# Tuning a nanobody against a Providencia helix-turn-helix protein

The target is a DNA-binding helix-turn-helix protein from Providencia, or possibly one domain of it.

Target sequence: MNNNHTISEIIGHKIKFIRERKKLPLQEVADAVGIDEMQQIRYEKGQSRIPIDKLKQYADYFGINMVTFFIFTEVEKKKIREHVKKTEKFIS

Starting nanobody: EVQLQASGGGLVQAGGSLRLSCAASRSPKTIIIEGWYRQAPGKQRELVASITGNGRTYYPDSVKGRFAISRDNAENTVYLQMNSLKPEDTAVYYCNTFHMDAGDFWGQGTQVTVSS

A model of the two together, with the target as the first chain:
Amino acid sequence: MNNNHTISEIIGHKIKFIRERKKLPLQEVADAVGIDEMQQIRYEKGQSRIPIDKLKQYADYFGINMVTFFIFTEVEKKKIREHVKKTEKFIS
Amino acid sequence: EVQLQASGGGLVQAGGSLRLSCAASRSPKTIIIEGWYRQAPGKQRELVASITGNGRTYYPDSVKGRFAISRDNAENTVYLQMNSLKPEDTAVYYCNTFHMDAGDFWGQGTQVTVSS
């Protein structure tokens, strides 16, 4: 995990999962939110942070409220807690 | 749970048209994309049309310009208008919805047969 991108990584993986399950091309999703395919790949892999404005564009594309992306599974919640725990060790 | 029923298939001559319907038993809060897929004997299921909750559509090149997907939100029904049908469009057609918190839901298929 690079640069404390845990939440962006989880959301990026959700977007990838939806796209692959629906058999949509990378280019179609990237075009819908106004980015190139390489940036779409970086977001889907959690290699870049997803800016809040871009997350809004994904929400608009899907026709959902942006908060829907934050419905996390128990596995995802554990990942978030582990990340917070690592950050606390660095500070203290 | 969401139940999907696809209907409207049948036998049609090449160049003809059919309209498929897919009705959902309930409108779930987290539907984010709906689609039509088809599967011919011995082939993998392929996407033929999708529509997002915000109404953006996508079609692969094989059907673009001939097929149109639409949604009636009041009746929780998704349609596929198929025009200029070709024998290679012969397949079982399935509708599908995706939920953020629950994944995919698939309807029973409806057979479309296009004779030459």
């Amino acid at each position: 995990m690079n640069n404390n991108h845990t939440i962006s990584e989880i959301i990026g993986h959700k977007i990838k999962f939806i796209r692959e399950r629906k058999k949509l091309p990378l280019q179609e999703v990237a075009d819908a939110v106004g980015i190139d395919e390489m940036q779409q790949i970086r977001y889907e892999k959690g290699q870049s942070r997803i800016p809040i404005d871009k997350l809004k564009q994904y929400a608009d594309y899907f026709g959902i409220n942006m908060v829907t992306f934050f419905i996390f599974t128990e596995v995802e919640k554990k990942k978030i807690r582990e990340h917070v725990k690592k950050t606390e060790k660095f500070i203290s | 749970e969401v139940q999907l029923q696809a209907s409207g298939g049948g036998l049609v001559q090449a160049g003809g048209s059919l309209r498929l319907s897919c009705a959902a038993s309930r409108s779930p809060k987290t539907i984010i994309i709906e689609g039509w897929y088809r599967q011919a004997p011995g082939k993998q299921r392929e996407l033929v049309a999708s529509i997002t909750g915000n109404g953006r559509t996508y079609y692969p090149d094989s059907v673009k310009g001939r097929f149109a997907i639409s949604r009636d939100n009041a009746e929780n029904t998704v349609y596929l208008q198929m025009n200029s049908l070709k024998p290679e469009d012969t397949a079982v057609y399935y509708c599908n919805t995706f939920h953020m918190d629950a994944g995919d839901f698939w309807g029973q298929g409806t057979q479309v047969t296009v004779s030459s």

The site spans the target's helical residues I18, R21 and K22, the K23–P25 loop, E28 in the next helix, and a second stretch from D60 to F69. Numbering runs sequentially along each chain and follows no antibody scheme.

Every structure and effect reported here is a computer prediction, not a measurement. Each trial mutates the best nanobody so far, called the parent, and is compared with it.

## Trial 1: F98→D + H99→F

In the binder's CDR3, F98 rests against target F17, I18 and K22, while H99 makes no lasting contact. Is F98→D + H99→F a better, worse or equivalent binder?

Result: Better, as predicted, and it becomes the parent. D98 forms salt bridges with R21 and K22, while F99 stays off the target. Matching those positive charges probably helps, though neither mutation is tested alone.

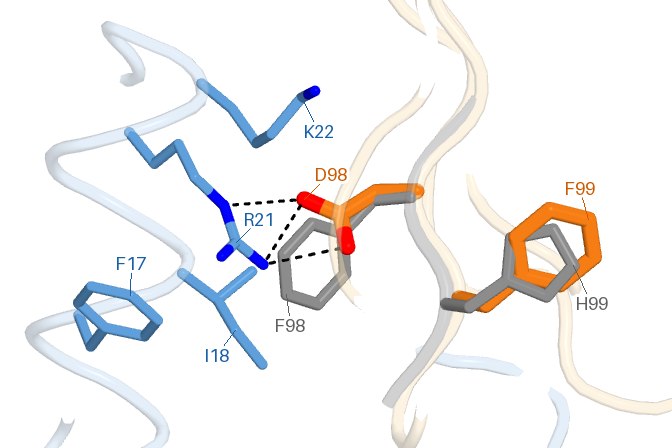
F98→D + H99→F near target F17, I18, R21 and K22, with old side chains gray, new ones orange and target residues blue. The close-ups each come from a single predicted structure, whose polar contacts are dashed; only those that persist from model to model count as bonds in the text.

## Trial 2: S50→G

S50, in the binder's CDR2, only grazes target L24. How does S50→G affect the favourability of binding?

Result: Predicted favourability drops sharply, and no reliable complex emerges. So faint a contact doesn't explain this; glycine may loosen the strand supporting CDR2.

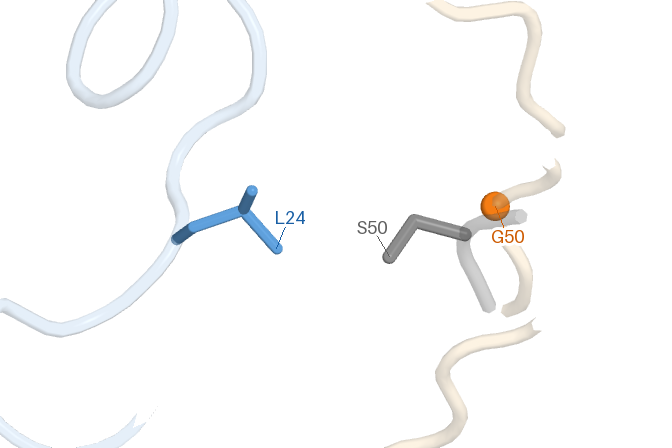
S50→G beside target L24.

## Trial 3: T52→M

The binder's T52, in CDR2, touches target Y61 and hydrogen-bonds to its backbone. True or false: T52→M strengthens binding?

Result: True, predicted binding improves, and the mutation joins the parent. M52 lies against both Y61 and F62, and binder N54 trades a hydrogen bond to the D60 backbone for a backbone-to-backbone one with Y61. Methionine's flexible, nonpolar chain seems to suit these aromatic rings.

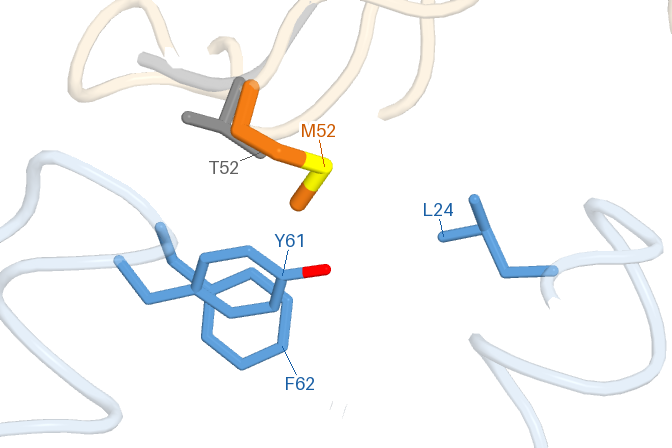
T52→M with target L24, Y61 and F62.

## Trial 4: G53→I + M100→F

The binder's G53, in CDR2, skims target Y61, F62 and G63. In CDR3, M100 contacts K14, I18, I64 and F69, and its backbone hydrogen-bonds to K14. Does G53→I + M100→F gain or lose affinity?

Result: It loses a great deal of predicted affinity and has no dependable pose. Isoleucine may not fit where glycine sat, but the two mutations can't be separated.

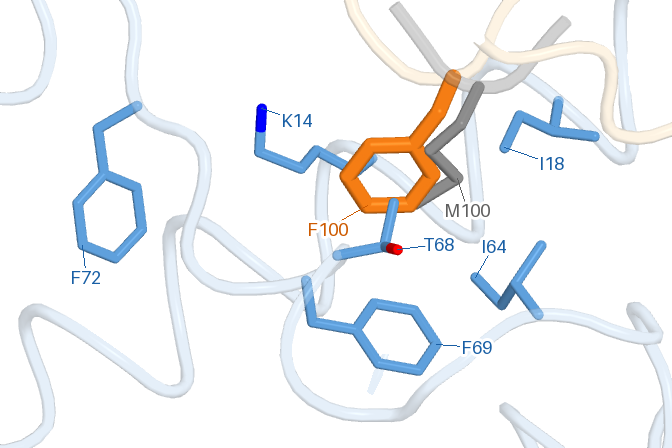
M100→F near target K14, I18, I64 and F69.

## Trial 5: I32→F

The binder's I32, in CDR1, nestles against target I18 and F62. Where does I32→F stand relative to the parent?

Result: Far behind in predicted binding, with no trustworthy placement. Both side chains are hydrophobic, so the likely trouble is fitting a broad ring into isoleucine's space.

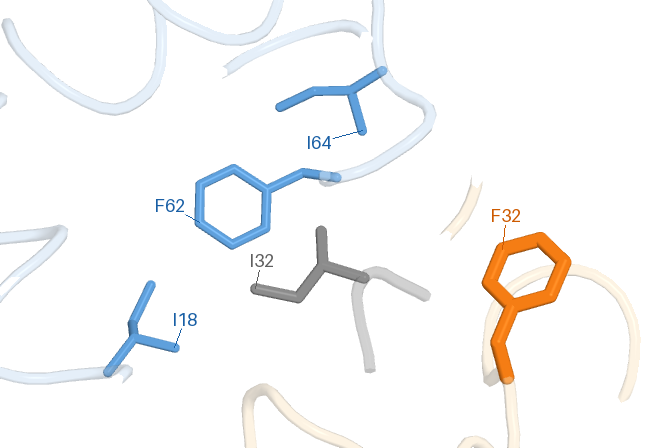
I32→F overlaid on the parent's pose, with target I18, F62 and I64.

## Trial 6: I32→M + R56→W

Binder I32 meets target I18 and F62. R56, in CDR2, forms a salt bridge with E28 and leans on A32 and Y61. Is I32→M + R56→W better, worse or equivalent?

Result: A much worse predicted binder, without a convincing pose. Tryptophan cannot pair with E28's charge, and methionine lacks isoleucine's branched shape. Either could be responsible.

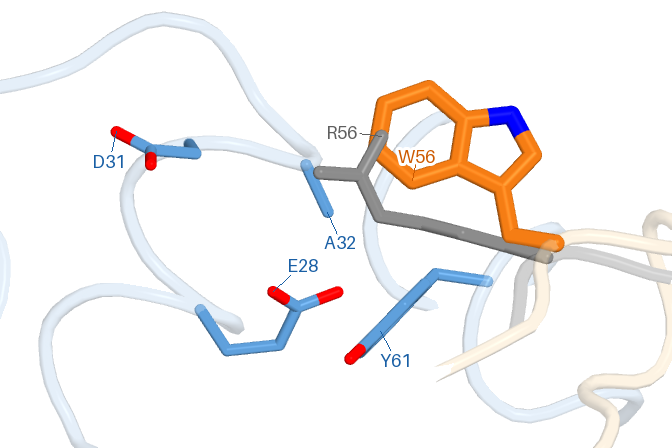
R56→W near target E28, D31, A32 and Y61.

## Trial 7: M52→S + D98→F

Binder M52 covers target Y61 and F62, and D98 pairs with R21 and K22. What does M52→S + D98→F do to the favourability of binding?

Result: It goes down in the prediction. S52 hydrogen-bonds to the Y61 backbone but doesn't reach F62. F98 contacts F17, I18, R21 and K22, while binder D104 loses its salt bridge to K22. The added hydrophobic contact at 98 apparently cannot offset what the pair gives up.

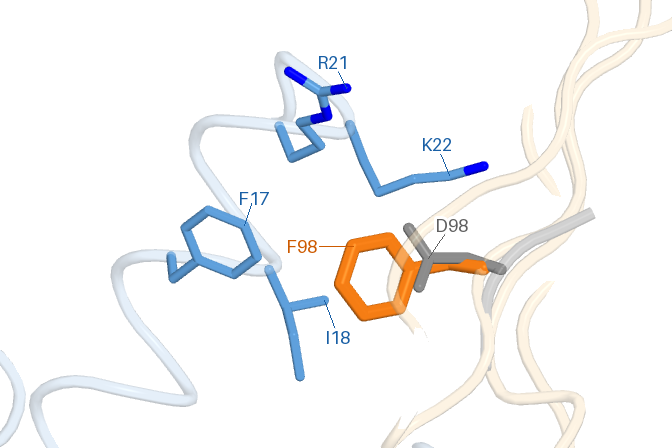
D98→F with target F17, I18, R21 and K22.

## Trial 8: I31→P + M100→Y

The binder's I31, in CDR1, brushes target F62, and M100 lies against K14, I18, I64 and F69. True or false: I31→P + M100→Y strengthens binding?

Result: True, modelled binding improves, making this the new parent. P31 still only brushes F62, and Y100 settles against I18 and T68. The contacts offer no clear explanation: proline may stiffen CDR1, or tyrosine may suit this partly polar surface. The gain also suggests that a ring at 100 was not itself the problem in trial 4.

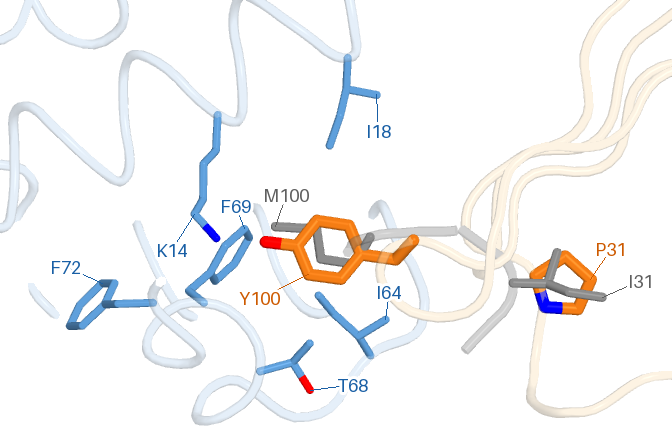
M100→Y + I31→P, with target residues including K14, I18, T68 and F69.

## Trial 9: M52→F

Binder M52 sits on target Y61 and F62. Does M52→F gain or lose affinity?

Result: Predicted affinity falls steeply. F52 touches L24 and Y61 but misses F62. Binder I33 loses contact with L24, and N54 loses its backbone bond to Y61. The rigid ring probably disturbs neighbours that methionine accommodates.

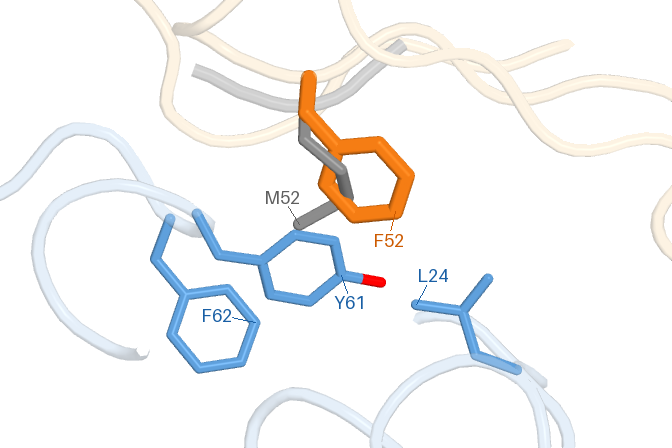
M52→F among target L24, Y61 and F62.

## Trial 10: I32→T + S50→E

Binder I32 contacts target I18 and F62, while S50 lightly touches L24. Where does I32→T + S50→E stand against the parent?

Result: Far behind, with no reliable binding mode predicted. Threonine brings a hydroxyl to a hydrophobic patch, and glutamate puts a charge near leucine. Both are plausible costs.

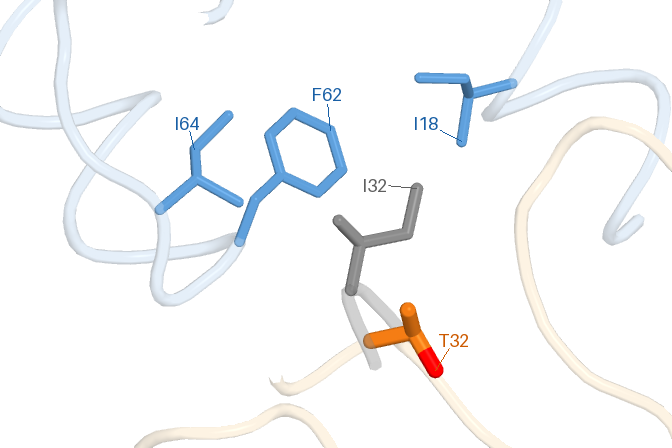
I32→T superimposed on the parent's pose, with target I18, F62 and I64.

## Trial 11: S50→K + N96→Y

Binder S50 grazes target L24, and N96, in CDR3, hydrogen-bonds to K22. Is S50→K + N96→Y better, worse or equivalent?

Result: Much worse in the model, and the nanobody shifts. K50 only skims K22 and L24, and Y96 finds no stable contact. CDR2 picks up backbone hydrogen bonds, but binder I32 leaves I18, and I33 leaves K22 and L24. Replacing a partner of K22 while adding positive charge nearby may unseat CDR1.

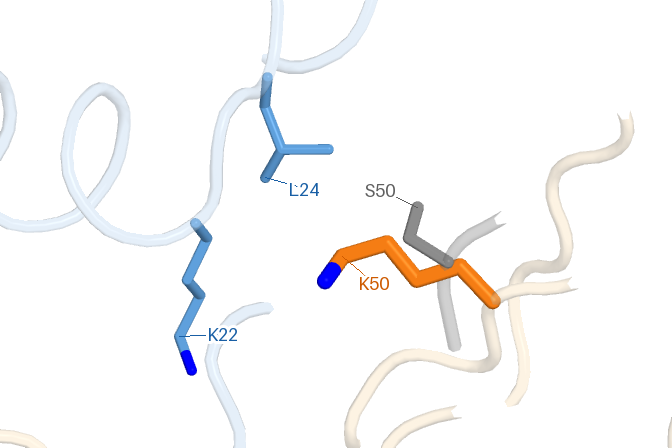
S50→K beside target K22 and L24.

## Trial 12: S50→R + R56→G

Binder S50 sits at the edge of target L24, while R56 pairs with E28 and touches A32 and Y61. How does S50→R + R56→G affect the favourability of binding?

Result: Computed favourability plunges, leaving the pose uncertain. Glycine removes the side chain that reaches E28, and arginine may crowd position 50. Their shares of the loss are unknown.

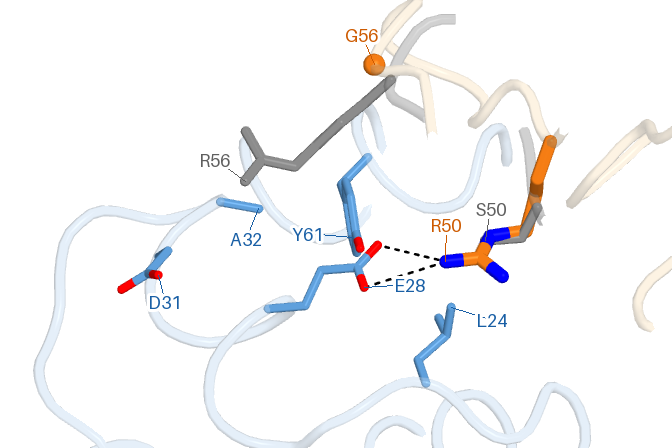
R56→G + S50→R near target L24, E28, A32 and Y61.

## Trial 13: D104→Y

The binder's D104, in CDR3, forms salt bridges with target R21 and K22. True or false: D104→Y strengthens binding?

Result: False; predicted binding gets much weaker, and no credible complex forms. This lone mutation suggests that the basic patch needs a compact acid here, which bulky, neutral tyrosine cannot replace.

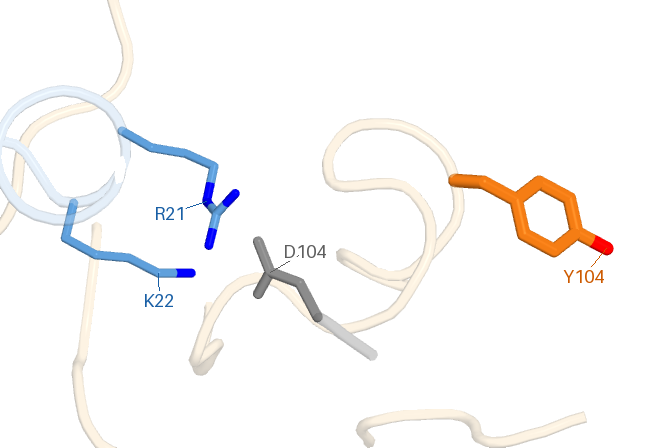
D104→Y overlaid on the parent's pose, with target R21 and K22.

## Trial 14: P31→V + M52→I

Binder P31 just reaches target F62, and M52 rests on Y61 and F62. Does P31→V + M52→I gain or lose affinity?

Result: It loses heavily in predicted affinity and has no settled pose. Isoleucine branches near the backbone and may lack methionine's reach, while valine gives up proline's rigidity. Neither is tested alone.

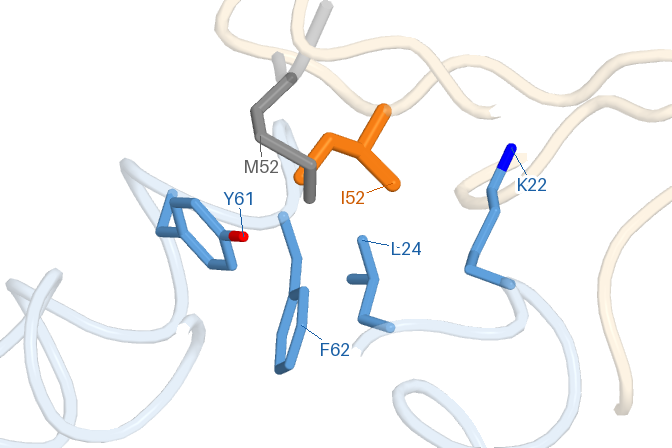
M52→I with target K22, L24, Y61 and F62.

## Trial 15: G53→M + R56→W

Binder G53 passes close to target Y61, F62 and G63, and R56 contacts E28, A32 and Y61. Where does G53→M + R56→W stand relative to the parent?

Result: Far behind in the prediction, without a dependable placement. Extra bulk at 53 could block CDR2's approach, and tryptophan again forfeits the E28 salt bridge.

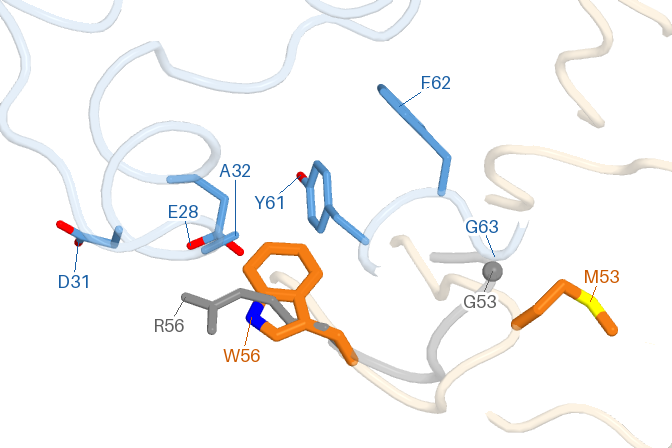
R56→W + G53→M superimposed on the parent's pose, near target E28, A32, Y61, F62 and G63.

## Trial 16: D98→P + D104→N

In this parent, binder D98 forms a salt bridge with target K22, and D104 with both R21 and K22. Is D98→P + D104→N better, worse or equivalent?

Result: A far worse predicted binder, whose pose is unresolved. Both negative charges facing the basic patch disappear, a likely cause, although proline could also distort CDR3.

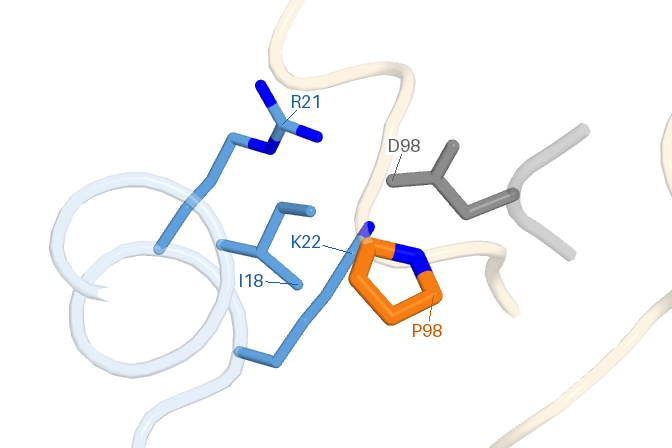
D98→P overlaid on the parent's pose, with target I18, R21 and K22.

## Trial 17: G53→F + D104→W

Binder G53 skims target Y61, F62 and G63, while D104 pairs with R21 and K22. What does G53→F + D104→W do to the favourability of binding?

Result: Predicted favourability falls a long way, with no reliable complex. Given trial 13, replacing D104 may be enough to explain this, so the result says little about F53.

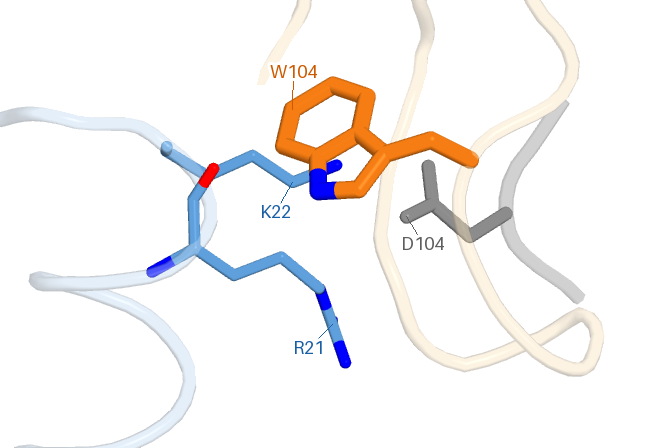
D104→W superimposed on the parent's pose, with target R21 and K22.

## Trial 18: T57→Q

The binder's T57, in CDR2, makes only glancing contact with target E28. True or false: T57→Q strengthens binding?

Result: False; predicted binding is essentially unchanged, and the parent stays. Q57 remains just as peripheral, which probably explains why the swap is tolerated.

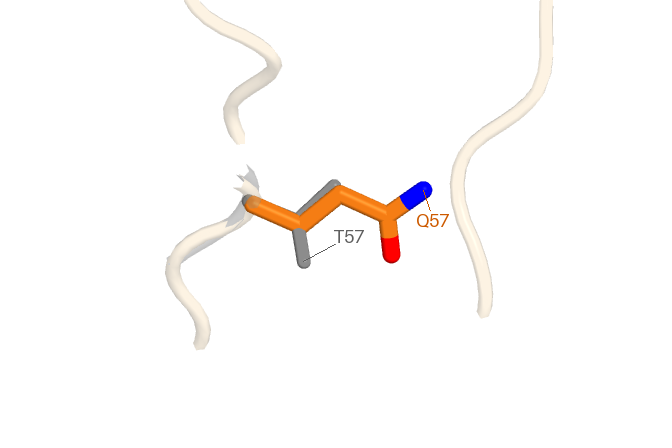
A close-up of T57→Q, with no target residue near enough to draw.

## The best design

The best design comes from trial 8 and carries I31→P + T52→M + F98→D + H99→F + M100→Y. It is predicted to bind far better than the starting nanobody, with a confidently modelled interface.

Final sequence: EVQLQASGGGLVQAGGSLRLSCAASRSPKTPIIEGWYRQAPGKQRELVASIMGNGRTYYPDSVKGRFAISRDNAENTVYLQMNSLKPEDTAVYYCNTDFYDAGDFWGQGTQVTVSS

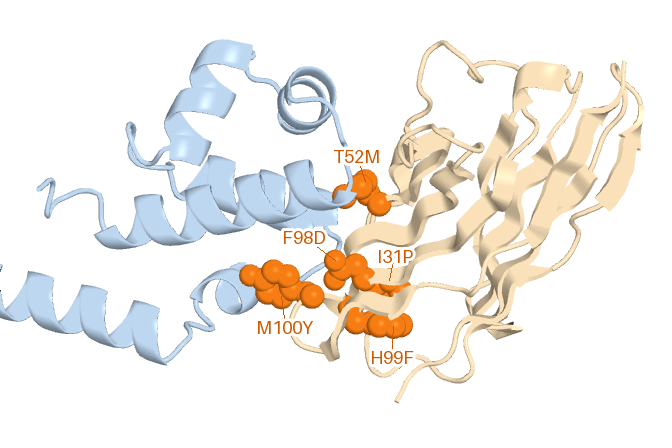
The whole final complex, with the target pale blue, the binder pale orange and side chains that differ from the start as orange spheres.

## What this target wants

The predictions favour acidic side chains facing target R21 and K22. Binder D104 has the clearest support, joined by D98, while N96 hydrogen-bonds to K22. Across the site, binder R56 supplies a positive charge for E28, though it is only ever replaced alongside other mutations.

On the hydrophobic surface, shape appears to matter. The models favour isoleucine at binder position 32 against target I18 and F62, and flexible methionine at 52 across Y61 and F62. Y100, against I18 and T68, is favoured together with P31. Binder I33, Y37, L47 and Y58 line the target's K22–P25 stretch but go untested.

The predictions argue against phenylalanine at binder positions 32 or 52, and against removing the acids. They also favour leaving S50 and G53 alone despite their faint contacts: every variant changing either fares much worse, although only S50→G is tested by itself.